Scientist: The target is an IraD/Gp25-like domain-containing protein from bacteria.

Target sequence: MTTPEHGFGRGWAFPPAPDQDRRLGLRSGPALVRQSILLVLDTEPGERVMRPEFGCPLRRHLMEPNNPTTRAAIARDVDAALRTWEPRIDVGDVDVVPTDDPATVLLTISYTHLRTQTPDGLQVPLTLPGG

Starting minibinder: GPLPKVPYNINSPNFRGMGEEEINIMVDIYDLLDELWDEIPEEDEEKRRIFLNYLIDIQIEMPRQKEEFLKTGKPFDYEKLKKMYEELEKEIRQ

Co-folded model of the target and the binder:
């Protein structure tokens, strides 16, 4: 049984693993940006009482069917949230693609670090238990 | 001394309508945050959690000041942003 704190369950990977950038001896700047992106994605607006506007409104999709319309809506919500709450990046493509598991989609985010003009990206599995 | 501000792409949509002073303030605050983050040991989950909570406050305030600058021309309040950073610095460095 998983903790139902955010409604997306096991699909979210807010950093349980060691930061690879630090393990490889890289500066923490890209790692901190990555942590910030994950924090935005893991936060439902209203969840933080003192900061009710912060986050990405993904909970409304939990009971929607896993179809192209829902996946596009998720991608648009993610794109908007990152453009609002993470000013250190230029957001590129945000795609939500199906996987072999009908309850799981893969969120793929590409972005460019504004400080270094260096491309980067994230992939996050999301669980949509469906309606 | 001179600020190392050259790396940012000033043509990015994130900087549209901002002046050089406003961009320099943003870069300064985020450089300070990067340095402080480097000081937190990877295994110190409590300090990492504290840092990320304060980071949210700055990530809300910075776009708010940008919006106000674009609407009214009011300069960024560096002292407010710096105080927010200093409160975090105190928590991390004890």
């Amino acid at each position: 049984m998983t903790t139902p704190e955010h409604g997306f369950g096991r699909g979210w990977a807010f950093p349980p693993a060691p930061d690879q950038d630090r393990r490889l001896g890289l500066r923490s700047g890209p790692a901190l940006v990555r942590q910030s992106i994950l924090l935005v994605l893991d936060t439902e607006p209203g969840e933080r009482v003192m900061r009710p506007e912060f986050g990405c409104p993904l909970r409304r999709h939990l009971m929607e069917p896993n179809n192209p319309t829902t996946r596009a809506a998720i991608a648009r919500d993610v794109d908007a949230a990152l453009r609002t709450w993470e000013p250190r990046i230029d957001v590129g493509d945000v795609d939500v693609v199906p996987t072999d598991d009908p309850a799981t989609v893969l969120l793929t985010i590409s972005y460019t670090h504004l400080r270094t003009q260096t491309p980067d990206g994230l992939q996050v599995p999301l669980t949509l238990p469906g309606g | 001394g001179p600020l190392p501000k050259v790396p940012y792409n000033i043509n990015s949509p994130n900087f549209r309508g901002m002046g050089e002073e406003e961009i320099n303030i943003m870069v300064d605050i985020y450089d300070l945050l990067d340095e402080l983050w480097d000081e937190i040991p990877e295994e110190d989950e409590e300090k990492r959690r504290i840092f990320l909570n304060y980071l949210i406050d700055i990530q809300i305030e910075m776009p708010r000041q940008k919006e106000e600058f674009l609407k009214t021309g009011k300069p960024f309040d560096y002292e407010k942003l710096k105080k927010m950073y200093e409160e975090l610095e105190k928590e991390i460095r004890q």

All structures and outcomes here are computed predictions, untested by experiment. Does L55V reduce binding to the target?

Colleague: Yes, it reduces predicted binding. Leu55, on the binder's second helix, rests against target Leu32. With valine, no reliable bound arrangement emerges, perhaps because the shorter side chain cannot reach as far. Leucine stays.

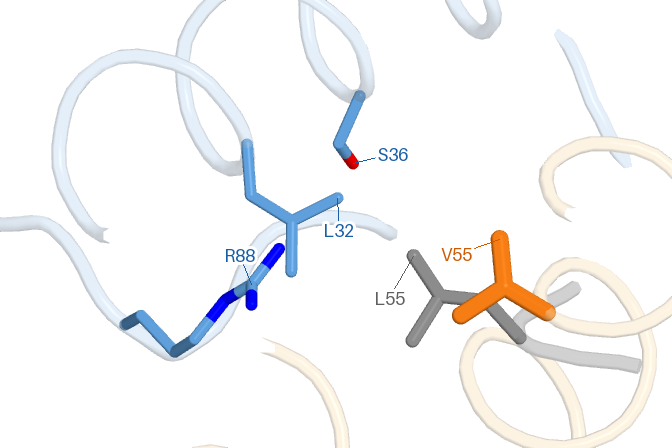
L55V near target Leu32, Ser36 and Arg88, with the old side chain gray, the new one orange and target residues blue. Dashes in these pictures mark polar contacts in a single prediction; a bond that most other predictions lack is treated as absent in the text.

Scientist: Would Q59K make the binder better?

Colleague: Probably, yes, and by a large predicted margin. Gln59, on the binder's second helix, hydrogen-bonds to target Ser36, Glu86 and the Trp85 backbone. Lysine keeps the Ser36 and Trp85 bonds, forms a salt bridge with Glu86 and lies against Phe54, while binder Asp34 gains contact with target Pro30. The new charge pair seems to outweigh repulsion from nearby target Arg88. This becomes the working design.

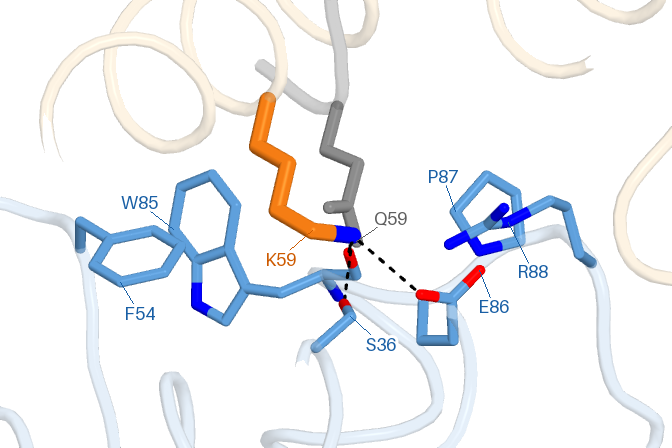
Q59K with target Ser36, Phe54, Trp85, Glu86 and Arg88.

Scientist: Does the L55Y variant bind less or more avidly than the working design?

Colleague: More avidly, by prediction. In the working design, Leu55 only grazes target Leu32, Ser36 and Leu39. Tyrosine fits against all three and hydrogen-bonds to target Ser36 and Arg88, suggesting that its ring fills spare room while its hydroxyl finds polar partners. Binder Val6 and Asn9 also gain backbone hydrogen bonds, to target Arg115 and Leu114 respectively. L55Y is carried forward.

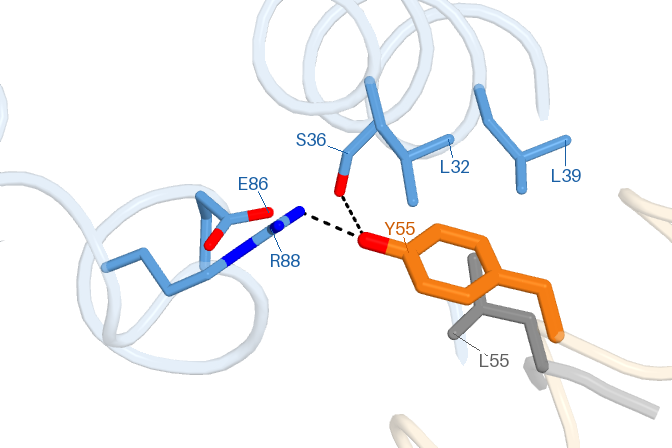
L55Y with target Leu32, Ser36, Leu39 and Arg88.

Scientist: Is Y30M bad news for binding?

Colleague: Yes, the prediction is far worse. Tyr30, on the binder's first helix, lies against target Pro87 and Arg88. Methionine touches both too, but binder Val6 and Asn9 lose their backbone bonds, and Asn14 loses contact with target Leu114. A rigid ring may seat the binder better than a flexible chain does. Tyrosine stays.

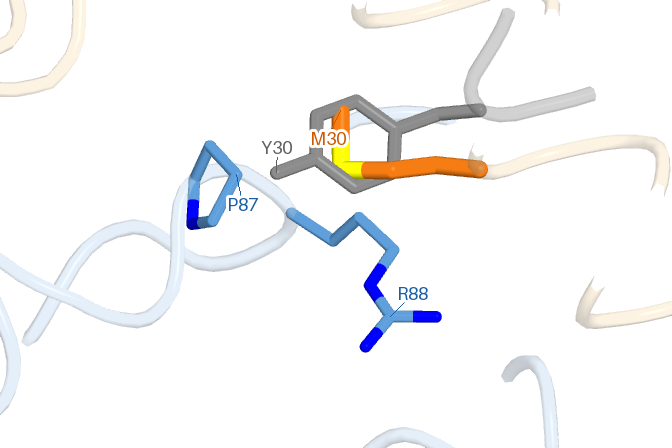
Y30M beside target Pro87 and Arg88.

Scientist: Is the I60A variant a stronger binder than the working design?

Colleague: No, it is predicted to be much weaker. Ile60, on the binder's second helix, nestles against target Arg51, Phe54 and Trp85. Alanine reaches only Arg51, so the likely cost is lost hydrophobic packing against the two aromatic rings. The binder's first helix also loses contacts with target Pro30, Ala31 and Pro87, though it gains one with Ser28. The edit is dropped.

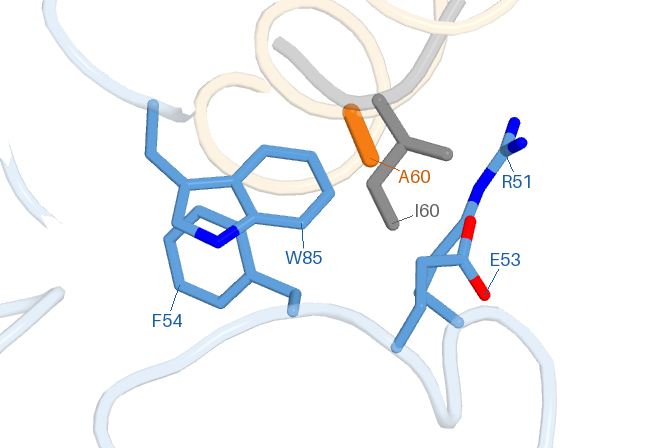
I60A with target Arg51, Phe54 and Trp85.

Scientist: Does I56Y reduce binding?

Colleague: Yes, modelled binding falls sharply. Ile56, on the binder's second helix, touches target Leu39, Arg48 and Phe54. Tyrosine adds a hydrogen bond to Arg48 but loses Phe54, and the binder shifts. Its Glu67 now pairs with target Arg51 while approaching the like-charged Glu53, and some contacts with target Leu114 and Pro87 disappear. The ring may be too bulky here, and isoleucine stays.

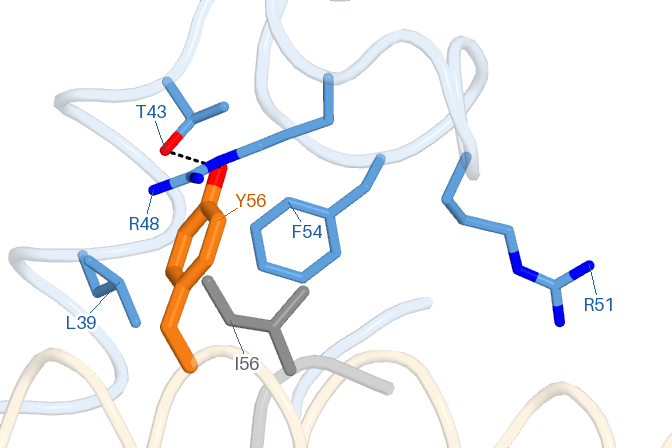
I56Y with target Leu39, Arg48, Arg51 and Phe54.

Scientist: Would I60K make the binder better?

Colleague: Probably not; it looks far worse in the prediction, and is discarded. No dependable complex emerges, so the new contacts are unknown. Plausibly, a charged, flexible side chain is a poor substitute for isoleucine against target Phe54 and Trp85, especially beside the positive Arg51.

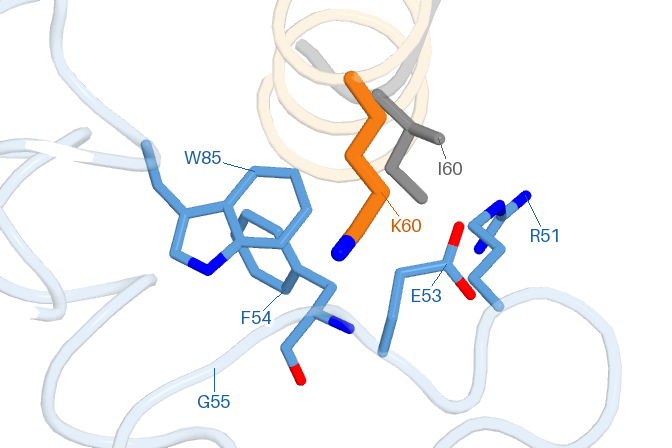
I60K laid onto the earlier design's pose, near target Arg51, Phe54 and Trp85.

Scientist: Can you tell me whether the K59R variant binds less or more avidly?

Colleague: Much less avidly, as computed. Arginine keeps the salt bridge with target Glu86 and the hydrogen bonds to Ser36 and Trp85, but leans on Trp85 and Glu86 instead of Phe54. Binder Val6 also loses its bond to target Arg115. The broader tip may fit less well, though these contacts hardly explain so large a drop. Lysine stays.

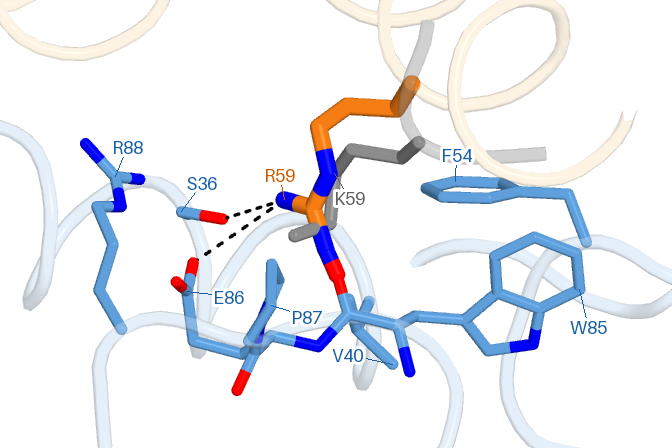
K59R with target Ser36, Phe54, Trp85, Glu86 and Arg88.

Scientist: Would N53R be bad news for binding?

Colleague: No, it is predicted to be neither good nor bad. Asn53, on the binder's second helix, hydrogen-bonds to target Arg48, whereas arginine finds no lasting partner. That bond apparently contributes little, as is common when water can take its place. The working design is unchanged.

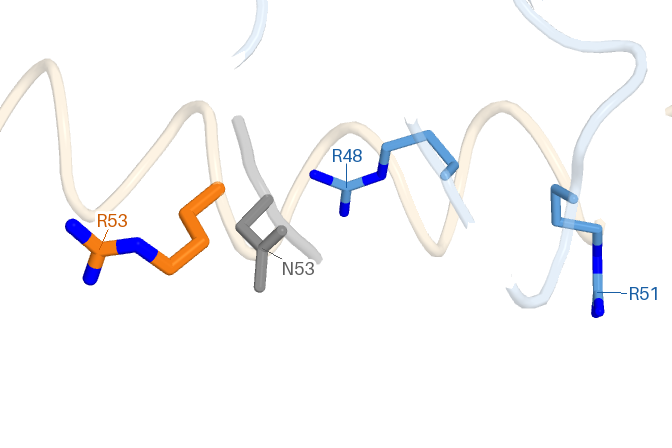
N53R near target Arg48 and Arg51.

Scientist: Is the I56M variant stronger than the working design?

Colleague: No, its expected binding is about equivalent. Methionine preserves the contacts with target Leu39, Arg48 and Phe54 and adds Arg51. A flexible nonpolar chain seems to adapt to a space that tyrosine's ring does not suit. With no clear gain, Ile56 stays.

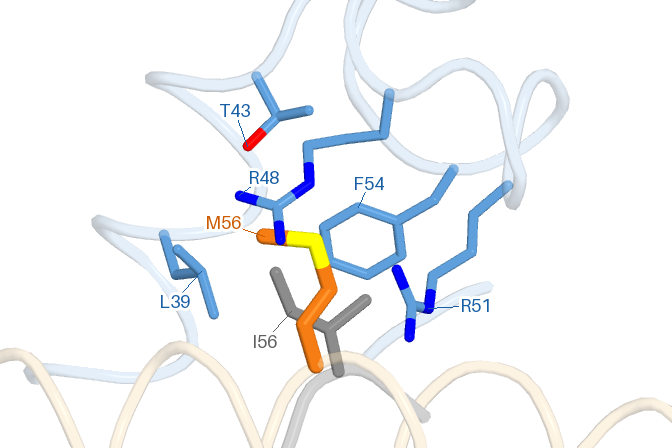
I56M with target Leu39, Arg48, Arg51 and Phe54.

Scientist: Does Y30E reduce binding to the target?

Colleague: Yes, it greatly reduces predicted binding. Glutamate still touches target Arg88 and forms a salt bridge with it, but gives up Pro87. Hydrogen bonds from binder Asn9 to target Leu114 and from binder Tyr55 to target Ser36 also go. Together with Y30M, this suggests that the ring's shape matters more here than a complementary charge. Tyr30 is retained.

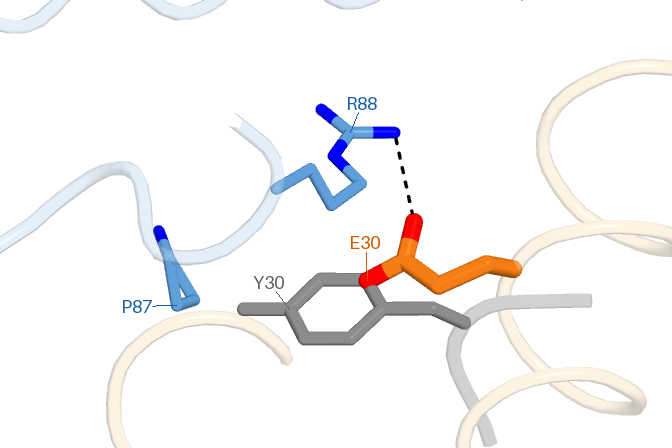
Y30E beside target Pro87 and Arg88.

Scientist: Would S12V improve the binder?

Colleague: Probably not; the prediction looks far worse. Ser12, in the binder's N-terminal loop, touches target Leu114, and the valine variant cannot be placed with confidence. A branched side chain might crowd or reshape the loop, but there are no contacts to confirm that. Serine stays.

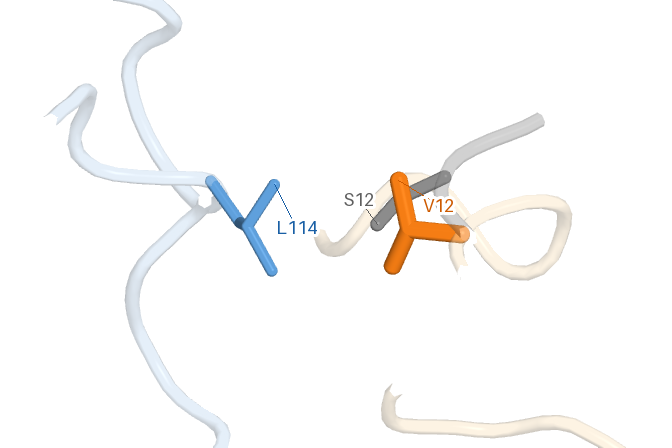
S12V beside target Leu114.

Scientist: Does the F15G variant bind less or more avidly?

Colleague: Far less avidly, by prediction. Phe15, in the same binder loop, also rests on target Leu114, and with glycine no convincing complex forms. Removing the ring probably costs hydrophobic contact, and glycine may loosen the loop as well. The edit is set aside.

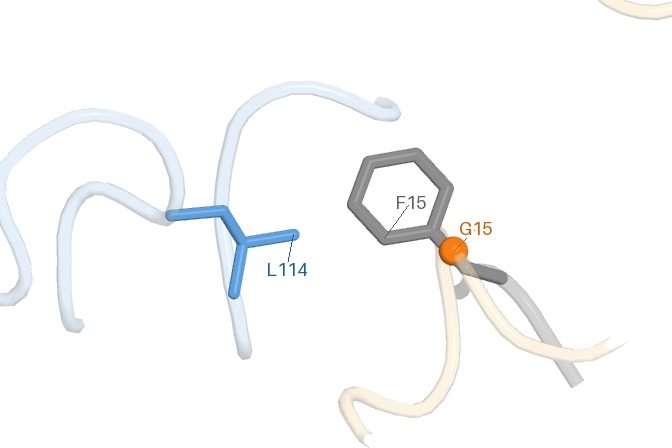
F15G beside target Leu114.

Scientist: Is Y55S bad news for the binder?

Colleague: Yes, predicted binding is far worse, so tyrosine stays. This variant has no reliable placement on the target. Serine has a hydroxyl, but is presumably too short to reproduce tyrosine's bonds to target Ser36 and Arg88 or its packing against Leu32 and Leu39. As with valine, reach seems to matter.

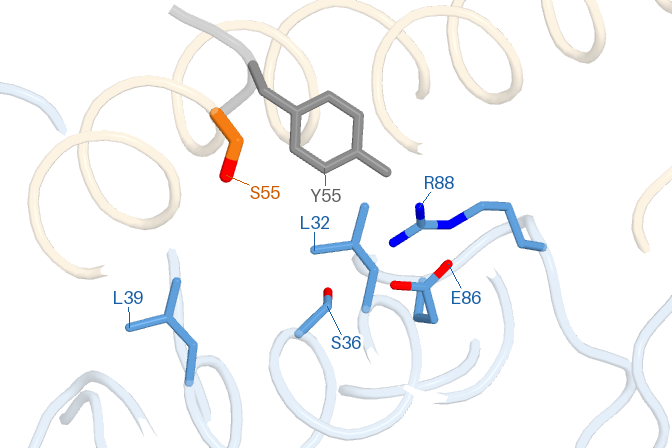
Y55S with target Leu32, Ser36, Leu39 and Arg88.

Scientist: Is the N9V variant a stronger binder?

Colleague: No, it is modelled as roughly equivalent. Asn9, in the binder's N-terminal loop, touches target Gln117 and shares a backbone-to-backbone hydrogen bond with Leu114. Valine touches target Arg115 instead. Binder Phe15 and Arg49 gain contacts with target Pro87 and Met1 respectively, while binder Val6 loses its Arg115 bond and Tyr8 and Asn14 leave Leu114. Gains and losses may cancel, and the edit is not kept.

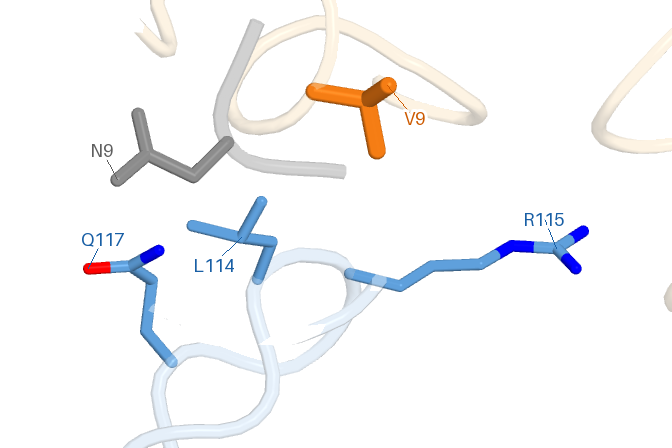
N9V with target Leu114, Arg115 and Gln117.

Scientist: Does P63H reduce binding?

Colleague: No, it increases predicted binding. Pro63, in the binder's second helix, only brushes target Thr84, whereas histidine settles against target Trp85. That packing may help, as may removing a proline, which interrupts a helix's backbone hydrogen bonding. Although binder Asn9 loses its bond to target Leu114, P63H joins the working design.

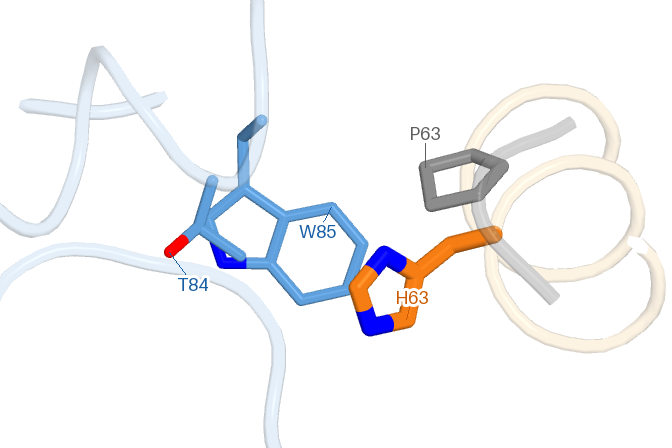
P63H beside target Thr84 and Trp85.

Scientist: Which design comes out best overall?

Colleague: Q59K+L55Y+P63H, which is predicted to be far better than the start and has a confidently modelled interface.

Final sequence: GPLPKVPYNINSPNFRGMGEEEINIMVDIYDLLDELWDEIPEEDEEKRRIFLNYYIDIKIEMHRQKEEFLKTGKPFDYEKLKKMYEELEKEIRQ

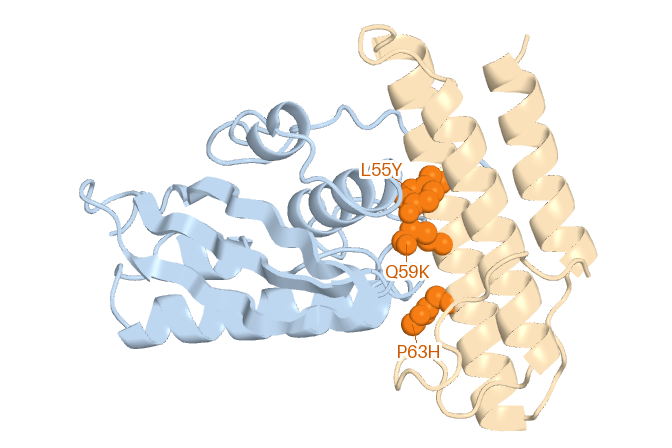
The final complex, with the target pale blue, the binder pale orange and the Q59K+L55Y+P63H side chains as orange spheres.

Scientist: What does this target want from a binder?

Colleague: The predictions favor a closely fitted second helix. Binder Tyr55 covers target Leu32 and Leu39 while bonding to Ser36 and Arg88, and binder Lys59 pairs with target Glu86. Binder Ile60 and His63 meet the aromatic patch formed by target Phe54 and Trp85, and position 56 suits a medium-sized nonpolar residue, either isoleucine or methionine.

Elsewhere they favor binder Tyr30 against target Pro87 and Arg88, and binder Ser12 and Phe15 against target Leu114. Binder Asp31, Asp34, Glu42 and Asp57 pair with target arginines, though no variant tests their worth. Positions 9 and 53 tolerate the edits tried.

The predictions argue against shrinking binder positions 15, 55 or 60, and against valine at 12, tyrosine at 56, arginine at 59 or lysine at 60. They also disfavor trading the ring at 30 for a flexible chain, even one that adds a salt bridge. New polar bonds seem to pay only when the packing around them survives.